# Walking a Nanobody Across a Greasy, Lysine-Edged Helical Surface

A phenylalanine in a short loop stands out on this target, because five residues of the starting binder pack against it. The target is the nucleoid occlusion factor SlmA-like C-terminal domain-containing protein from a Gammaproteobacteria bacterium, and the binder is a nanobody, a single antibody domain that makes most of its contacts through three loops, CDR1 to CDR3. No laboratory measurement stands behind what follows: the structures were computed, and each effect was called from a structure prediction model's own judgement of the interface.

Target sequence: MTRPRSTTRKFKQIFSKIEFQIKQNLQKYEQQTKKKLALPSASSANLLLAFVEGGIQQFVRSGFTEKPSQRISDQAAFLTRSLLK

Starting binder, the first template: QVQLQESGGGLVQAGGSLRLSCAASGSTDGIYYMGWYRQAPGKLRELVAAIVYTGITKYADSVKGRFTISRDNAKNTVYLQMNSLKAEDTAVYYCNAIAFLRGRFYNYWGQGTQVTVSS

Numbering runs sequentially along each chain. The phenylalanine is target Phe64, held by binder Tyr33, Leu47, Ala50, Val52 and Lys58. Around it, target helices offered a mostly greasy surface (Phe11, Ile14, Phe15, Ile22, Val52, Ile56, Phe59) with polar and charged residues such as Lys67 among them. Binder Tyr53, in CDR2, and Phe100 and Phe105, in CDR3, covered much of that surface.

## 1. Y53D/G103Y

Affinity for the target after Y53D/G103Y was predicted to be reduced, so the template stayed as it was. In the template, binder Tyr53 packed on target Ile14, Phe15 and Ile56 and hydrogen-bonded to target Glu53, while binder Gly103 in CDR3 only grazed the target. The mutant had no reliable modelled pose. An aspartate probably suited neither the greasy patch nor the nearby glutamate, but the pair leaves each mutation's share unknown.

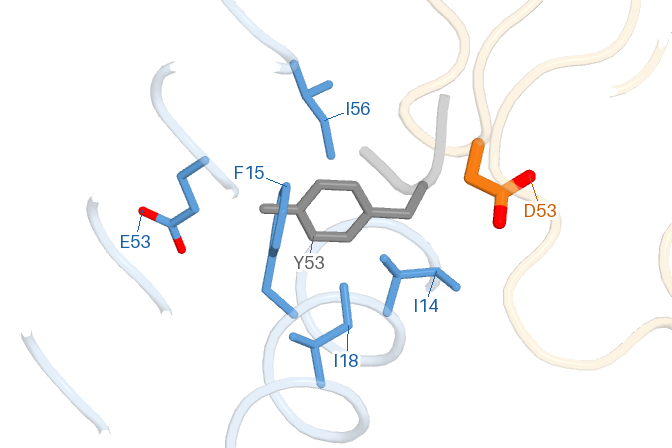
Close-up of Y53D, with the old side chain in gray, the new one in orange and target residues, including Ile14, Phe15, Glu53 and Ile56, in blue. These views use one predicted model apiece and draw its polar contacts as dashes; the text counts only contacts that most of the models share.

## 2. F100E

F100E probably left the binder binding the target less tightly, by the model's reckoning, and the template was kept. Binder Phe100, in CDR3, had packed on target Ile22 and Val52. No dependable placement emerged for Glu100. The likely reason is polarity: a charged side chain gains little from two aliphatic neighbors.

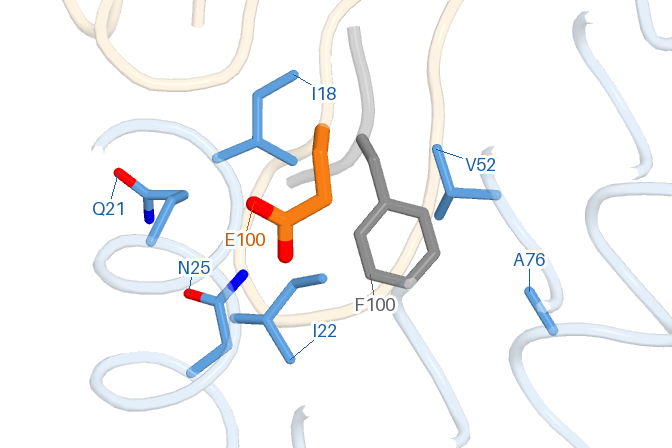
Close-up of F100E laid onto the template's pose, with target Ile22, Val52 and neighboring residues.

## 3. F105G

For the F105G mutant, predicted target affinity was lower than the template's, and the template did not change. Binder Phe105, near the end of CDR3, had packed on target Val52, Pro68, Ile72, Ser73 and Ala76, and its backbone had hydrogen-bonded to Ser73. Glycine has no side chain to fill that space, which probably explains why the model lost confidence in the pose.

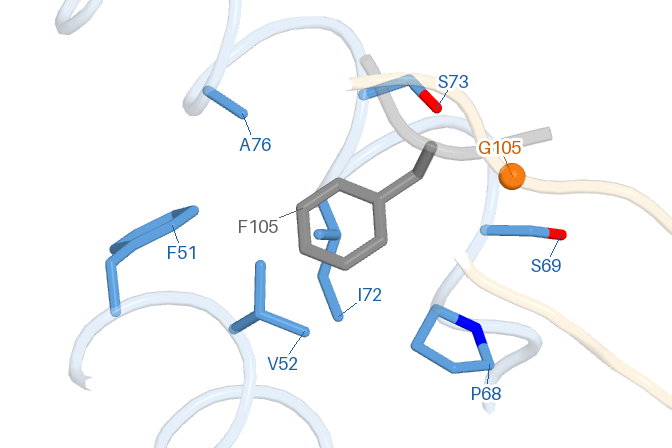
Close-up of F105G, with target Val52, Pro68, Ile72, Ser73 and Ala76 among the residues drawn.

## 4. F105L

The computed binding call for F105L against the target was a loss, leaving the template in place. This mutation kept a greasy side chain at the same CDR3 position, facing the same five target residues, yet the modelled pose was again uncertain. Leucine is smaller than phenylalanine and not aromatic, so greasiness alone was probably not enough here.

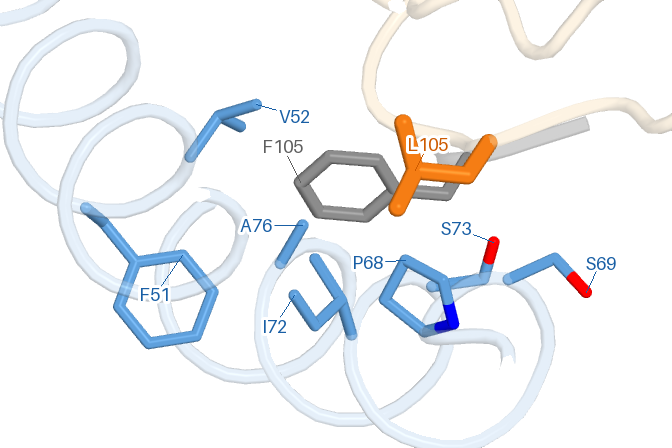
Close-up of F105L, with target Val52, Pro68, Ile72, Ser73 and Ala76 among the residues drawn.

## 5. Y32R/G103Y

When Y32R/G103Y was put into the binder, predicted affinity for the target fell, and the template was retained. Binder Tyr32, in CDR1, had packed on target Val52 and Ile56; Gly103 had made only glancing contact. The model could not place the mutant with confidence. Arginine's charge may have been a poor match for the two aliphatic residues, though the accompanying G103Y could equally have done the harm.

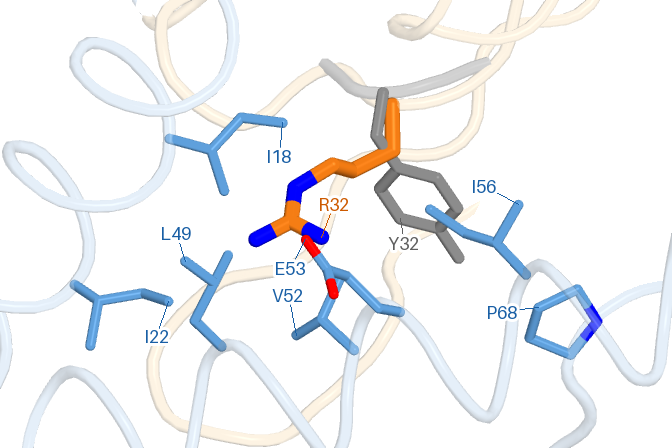
Close-up of Y32R laid onto the template's pose, with target Val52, Ile56 and neighboring residues.

## 6. T54R/G103S

With T54R/G103S, binding to the target was expected to decrease relative to the template, which remained unchanged. Binder Thr54, in CDR2, had packed on target Phe11, and Gly103 had touched its neighbors only lightly. Neither new residue had a trustworthy modelled position. Arginine is much larger than threonine and charged, which may have disturbed the contact with Phe11, but the two mutations were not separated.

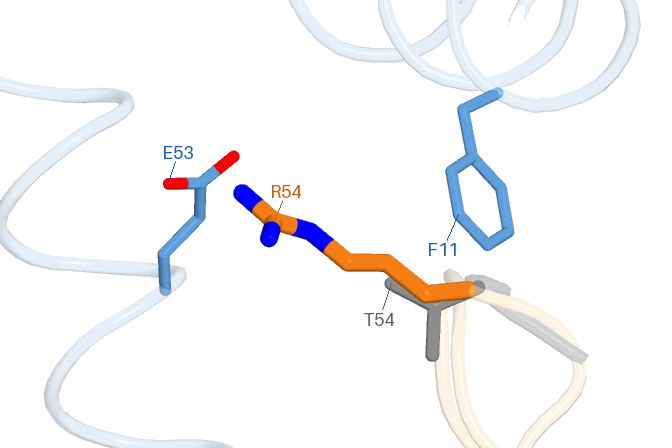
Close-up of T54R laid onto the template's pose, with target Phe11 and Glu53.

## 7. K58R

Affinity for the target after K58R was predicted to be reduced, and the template stood. Binder Lys58, at the far end of CDR2, had packed on target Gly63 and Phe64. Arginine kept the positive charge, so loss of charge cannot be the reason. Its bulkier head may have fitted less well beside the loop, but with no confident pose that remains a guess.

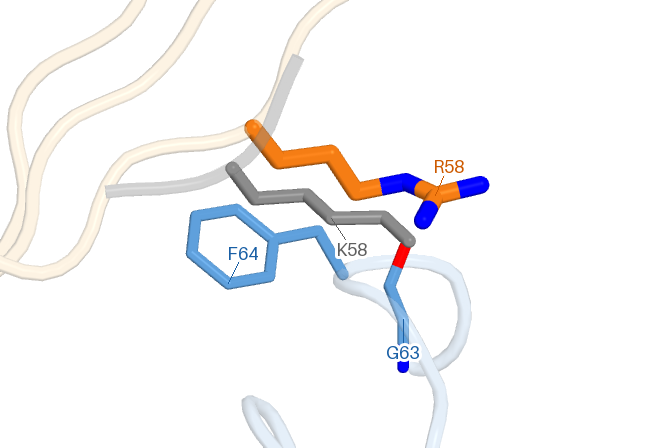
Close-up of K58R, with target Gly63 and Phe64.

## 8. Y53D

Y53D, now on its own, probably left the binder binding the target less tightly, according to the model; the template was kept. The mutation removed the tyrosine that had packed on target Ile14, Phe15 and Ile56 and hydrogen-bonded to Glu53, and no firm pose replaced it. Swapping a large aromatic ring for a small negative charge was thus predicted to be costly even with Gly103 intact.

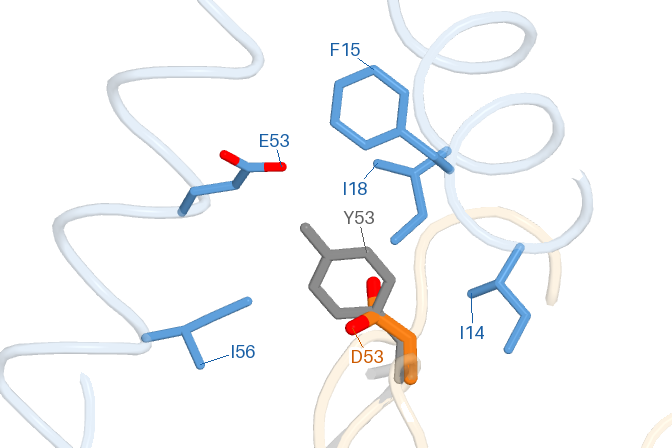
Close-up of Y53D laid onto the template's pose, with target Ile14, Phe15, Glu53 and Ile56 among the residues drawn.

## 9. N107Y

For the N107Y mutant, predicted target affinity was lower than the template's, and the template carried on. Binder Asn107, at the end of CDR3, had only brushed target Lys67. Tyrosine is far larger, and may not have been accommodated at this edge. The uncertain pose shows no specific clash or lost bond to blame.

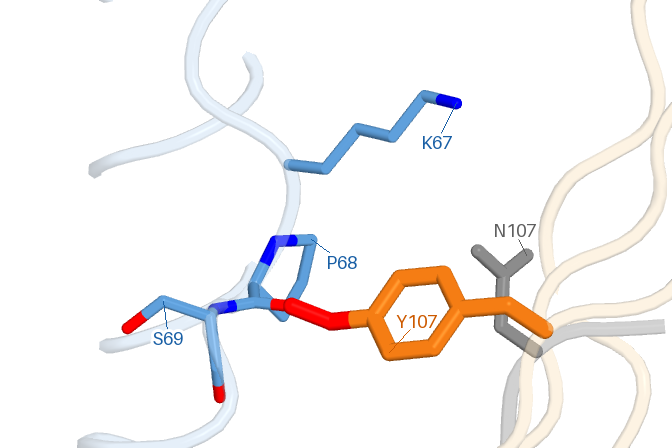
Close-up of N107Y, with target Lys67, Pro68 and Ser69.

## 10. Y53F

The computed binding call for Y53F against the target was a loss, so the template was unchanged. Phenylalanine kept the aromatic ring of binder Tyr53 and removed only its hydroxyl group. That group is what allowed the side chain to hydrogen-bond to target Glu53, so losing this polar contact is a plausible reason, although the model gave no confident pose to confirm it.

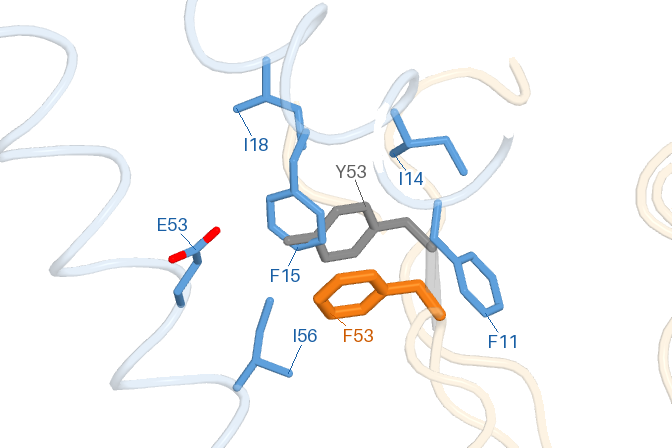
Close-up of Y53F, with target Phe11, Ile14, Phe15, Glu53 and Ile56 among the residues drawn.

## 11. G103D

When G103D was put into the binder, predicted affinity for the target rose by a large margin, and this mutant became the template. Binder Gly103 had barely met the target; Asp103 packed on target Ala77 and Thr80, with a backbone-to-backbone hydrogen bond to Ala77. Binder Tyr37 also gained a hydrogen bond to target Lys67, while Phe105 lost its packing on Ser73. A small side chain where there had been none probably helped by adding contact.

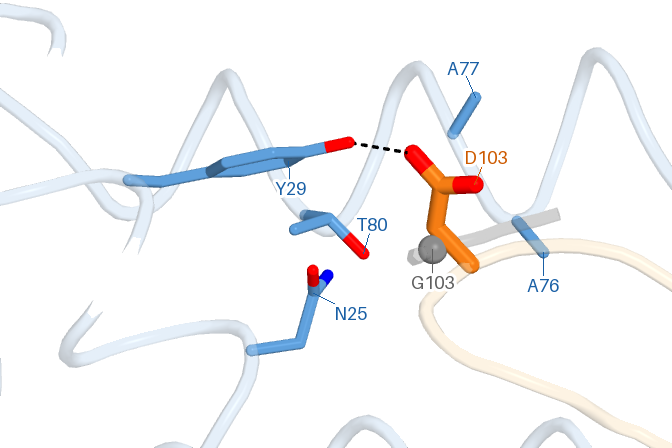
Close-up of G103D, with target Asn25, Tyr29, Ala76, Ala77 and Thr80.

## 12. D29A/T54I

With D29A/T54I, binding to the target was expected to decrease sharply relative to the template, which was kept. Binder Asp29, in CDR1, had lain near target Lys17, Ile18 and Gln21; Ala29 packed on Gln21. Ile54 still packed on Phe11, as Thr54 had. Elsewhere, the Tyr37 hydrogen bond to Lys67 disappeared. Losing a negative charge near Lys17 may have mattered, but these contacts do not account for so large a drop or divide the blame.

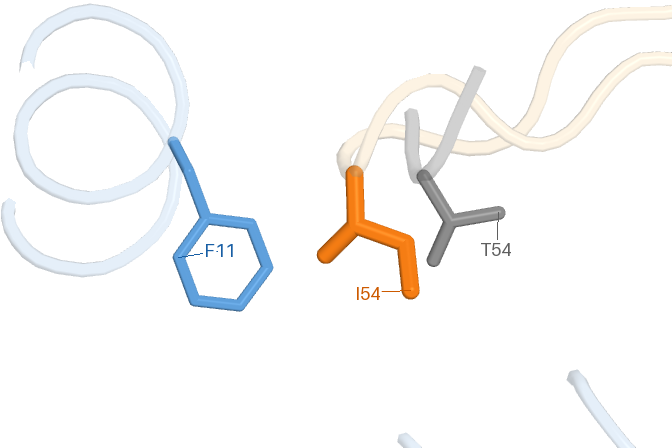
Close-up of T54I, with target Phe11.

## 13. V52I/T54S

Affinity for the target after V52I/T54S was predicted to be improved, and the mutant became the new template. Both positions lie in CDR2. Ile52 packed on target Phe64, just as Val52 had, whereas Ser54 made lighter contact with Phe11 than Thr54 had. Isoleucine's extra greasy bulk may have served Phe64 better, but neither mutation was tried alone, so the gain belongs to the pair.

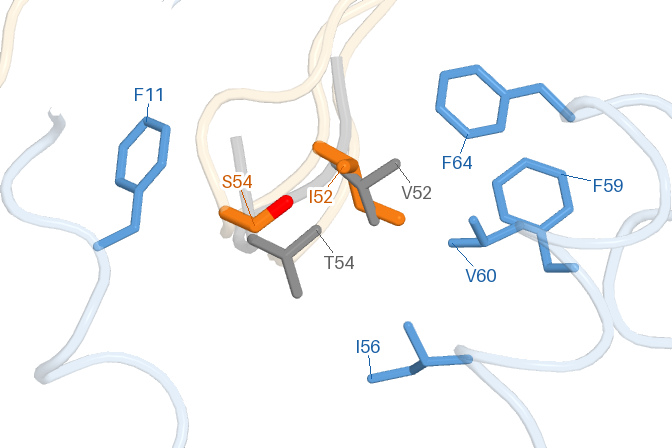
Close-up of V52I/T54S, with target Phe11, Ile56, Phe59, Val60 and Phe64.

## 14. Y53N

Y53N probably left the binder binding the target much less tightly, in the model's estimate, and the template held its place. Binder Tyr53 was packing on target Ile14, Phe15 and Ile56. Asparagine is polar but uncharged, so a negative charge was not needed for a predicted loss here; the missing aromatic bulk is the likelier cause. No settled pose was available to check this.

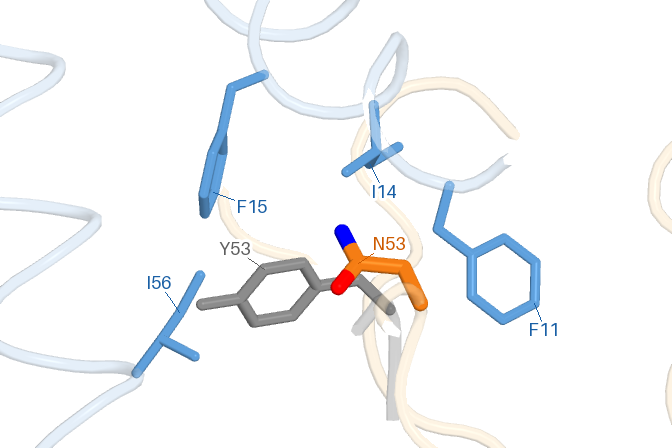
Close-up of Y53N laid onto the template's pose, with target Phe11, Ile14, Phe15 and Ile56.

## 15. G55N

For the G55N mutant, predicted target affinity was much lower than the template's, and the template was retained. Binder Gly55, in CDR2, had just skimmed target Phe11, so little direct contact was at stake. Glycine is the smallest residue, and the loop may have had no room for a side chain. The pose was too uncertain to say more.

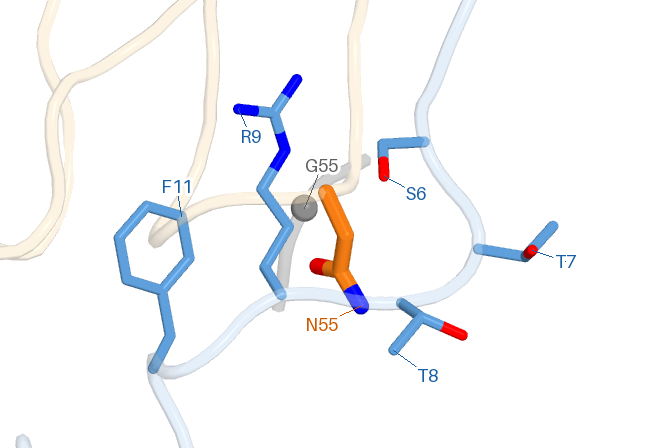
Close-up of G55N laid onto the template's pose, with target Phe11 and residues Ser6 to Arg9.

## 16. I98L

The computed binding call for I98L against the target was a gain, and the mutant became the template. In CDR3, binder Ile98 had packed on target Phe59, Lys67 and Pro68; Leu98 kept the first two and gave up Pro68. The backbone of binder Phe100 gained a hydrogen bond to target Gln21. Leucine is as greasy and as large as isoleucine, so a slightly different fit, rather than new chemistry, is the likely reason.

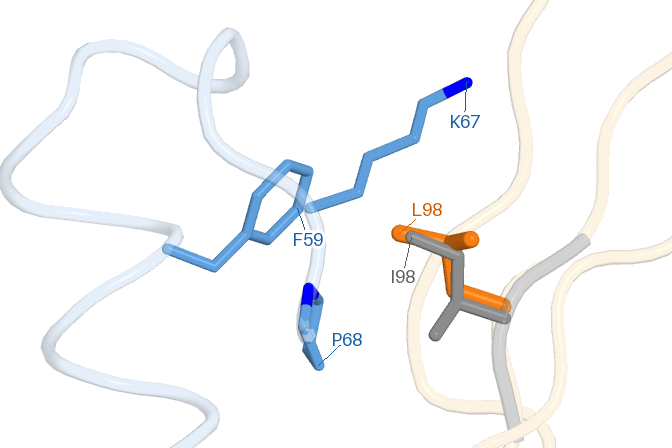
Close-up of I98L, with target Phe59, Lys67 and Pro68.

## 17. N96K

When N96K was put into the binder, predicted affinity for the target fell, and the template was not replaced. Binder Asn96, at the start of CDR3, had hydrogen-bonded to target Lys67; Lys96 instead formed a salt bridge with Glu66. Ile52 gained packing on Val60, and Phe100 on Ile18. Against that, Tyr37 lost its hydrogen bond to Lys67, Leu98 its packing there, and Phe100 its backbone bond to Gln21. A second positive charge near Lys67 may have cost more than the salt bridge returned.

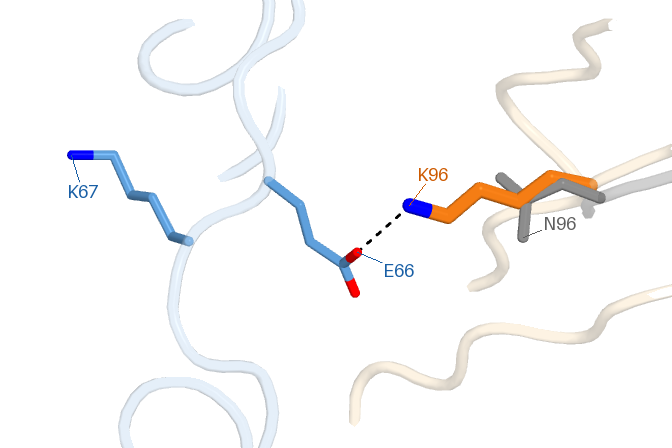
Close-up of N96K, with target Glu66 and Lys67.

## The best design

The overall best was the I98L mutant, which also carried G103D and V52I/T54S. Its predicted binding was far better than the starting design's, with a confident modelled interface.

Final binder sequence: QVQLQESGGGLVQAGGSLRLSCAASGSTDGIYYMGWYRQAPGKLRELVAAIIYSGITKYADSVKGRFTISRDNAKNTVYLQMNSLKAEDTAVYYCNALAFLRDRFYNYWGQGTQVTVSS

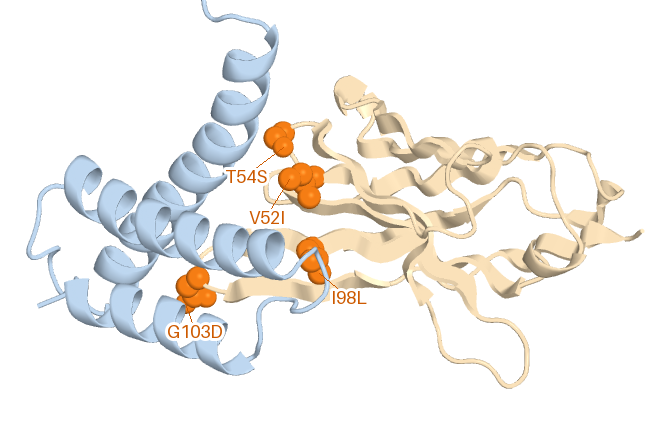
The whole final complex, with the target in pale blue, the binder in pale orange and the side chains that differ from the start as orange spheres.

## What this target wants from a binder

The predictions favor large aromatic residues on the greasy helical surface. Binder position 53 is the clearest case: aspartate, asparagine and even phenylalanine were all predicted to be worse than tyrosine, which packed on target Phe11, Ile14 and Phe15 in the final model. Position 105 favored phenylalanine over leucine or glycine, and position 100 favored phenylalanine over glutamate.

Around target Phe64, the predictions favor compact greasy residues, with lysine rather than arginine at position 58. Isoleucine at 52 looks promising, but it was tested only alongside serine at 54. At 98, leucine was favored over isoleucine.

Polar groups appear to belong at particular spots. Aspartate at 103 brought the largest predicted gain, and in the final model it hydrogen-bonded to target Tyr29. Tyrosine and serine there appeared only in losing pairs, so neither has been judged alone. Near target Lys67, asparagine at 96 was favored over lysine.

What the predictions advise against is charge facing the greasy patch, and added bulk at 55 or 107. Arginine at 32 or 54 and alanine at 29 also look doubtful, but each was tested only with a second mutation, so those cautions remain provisional.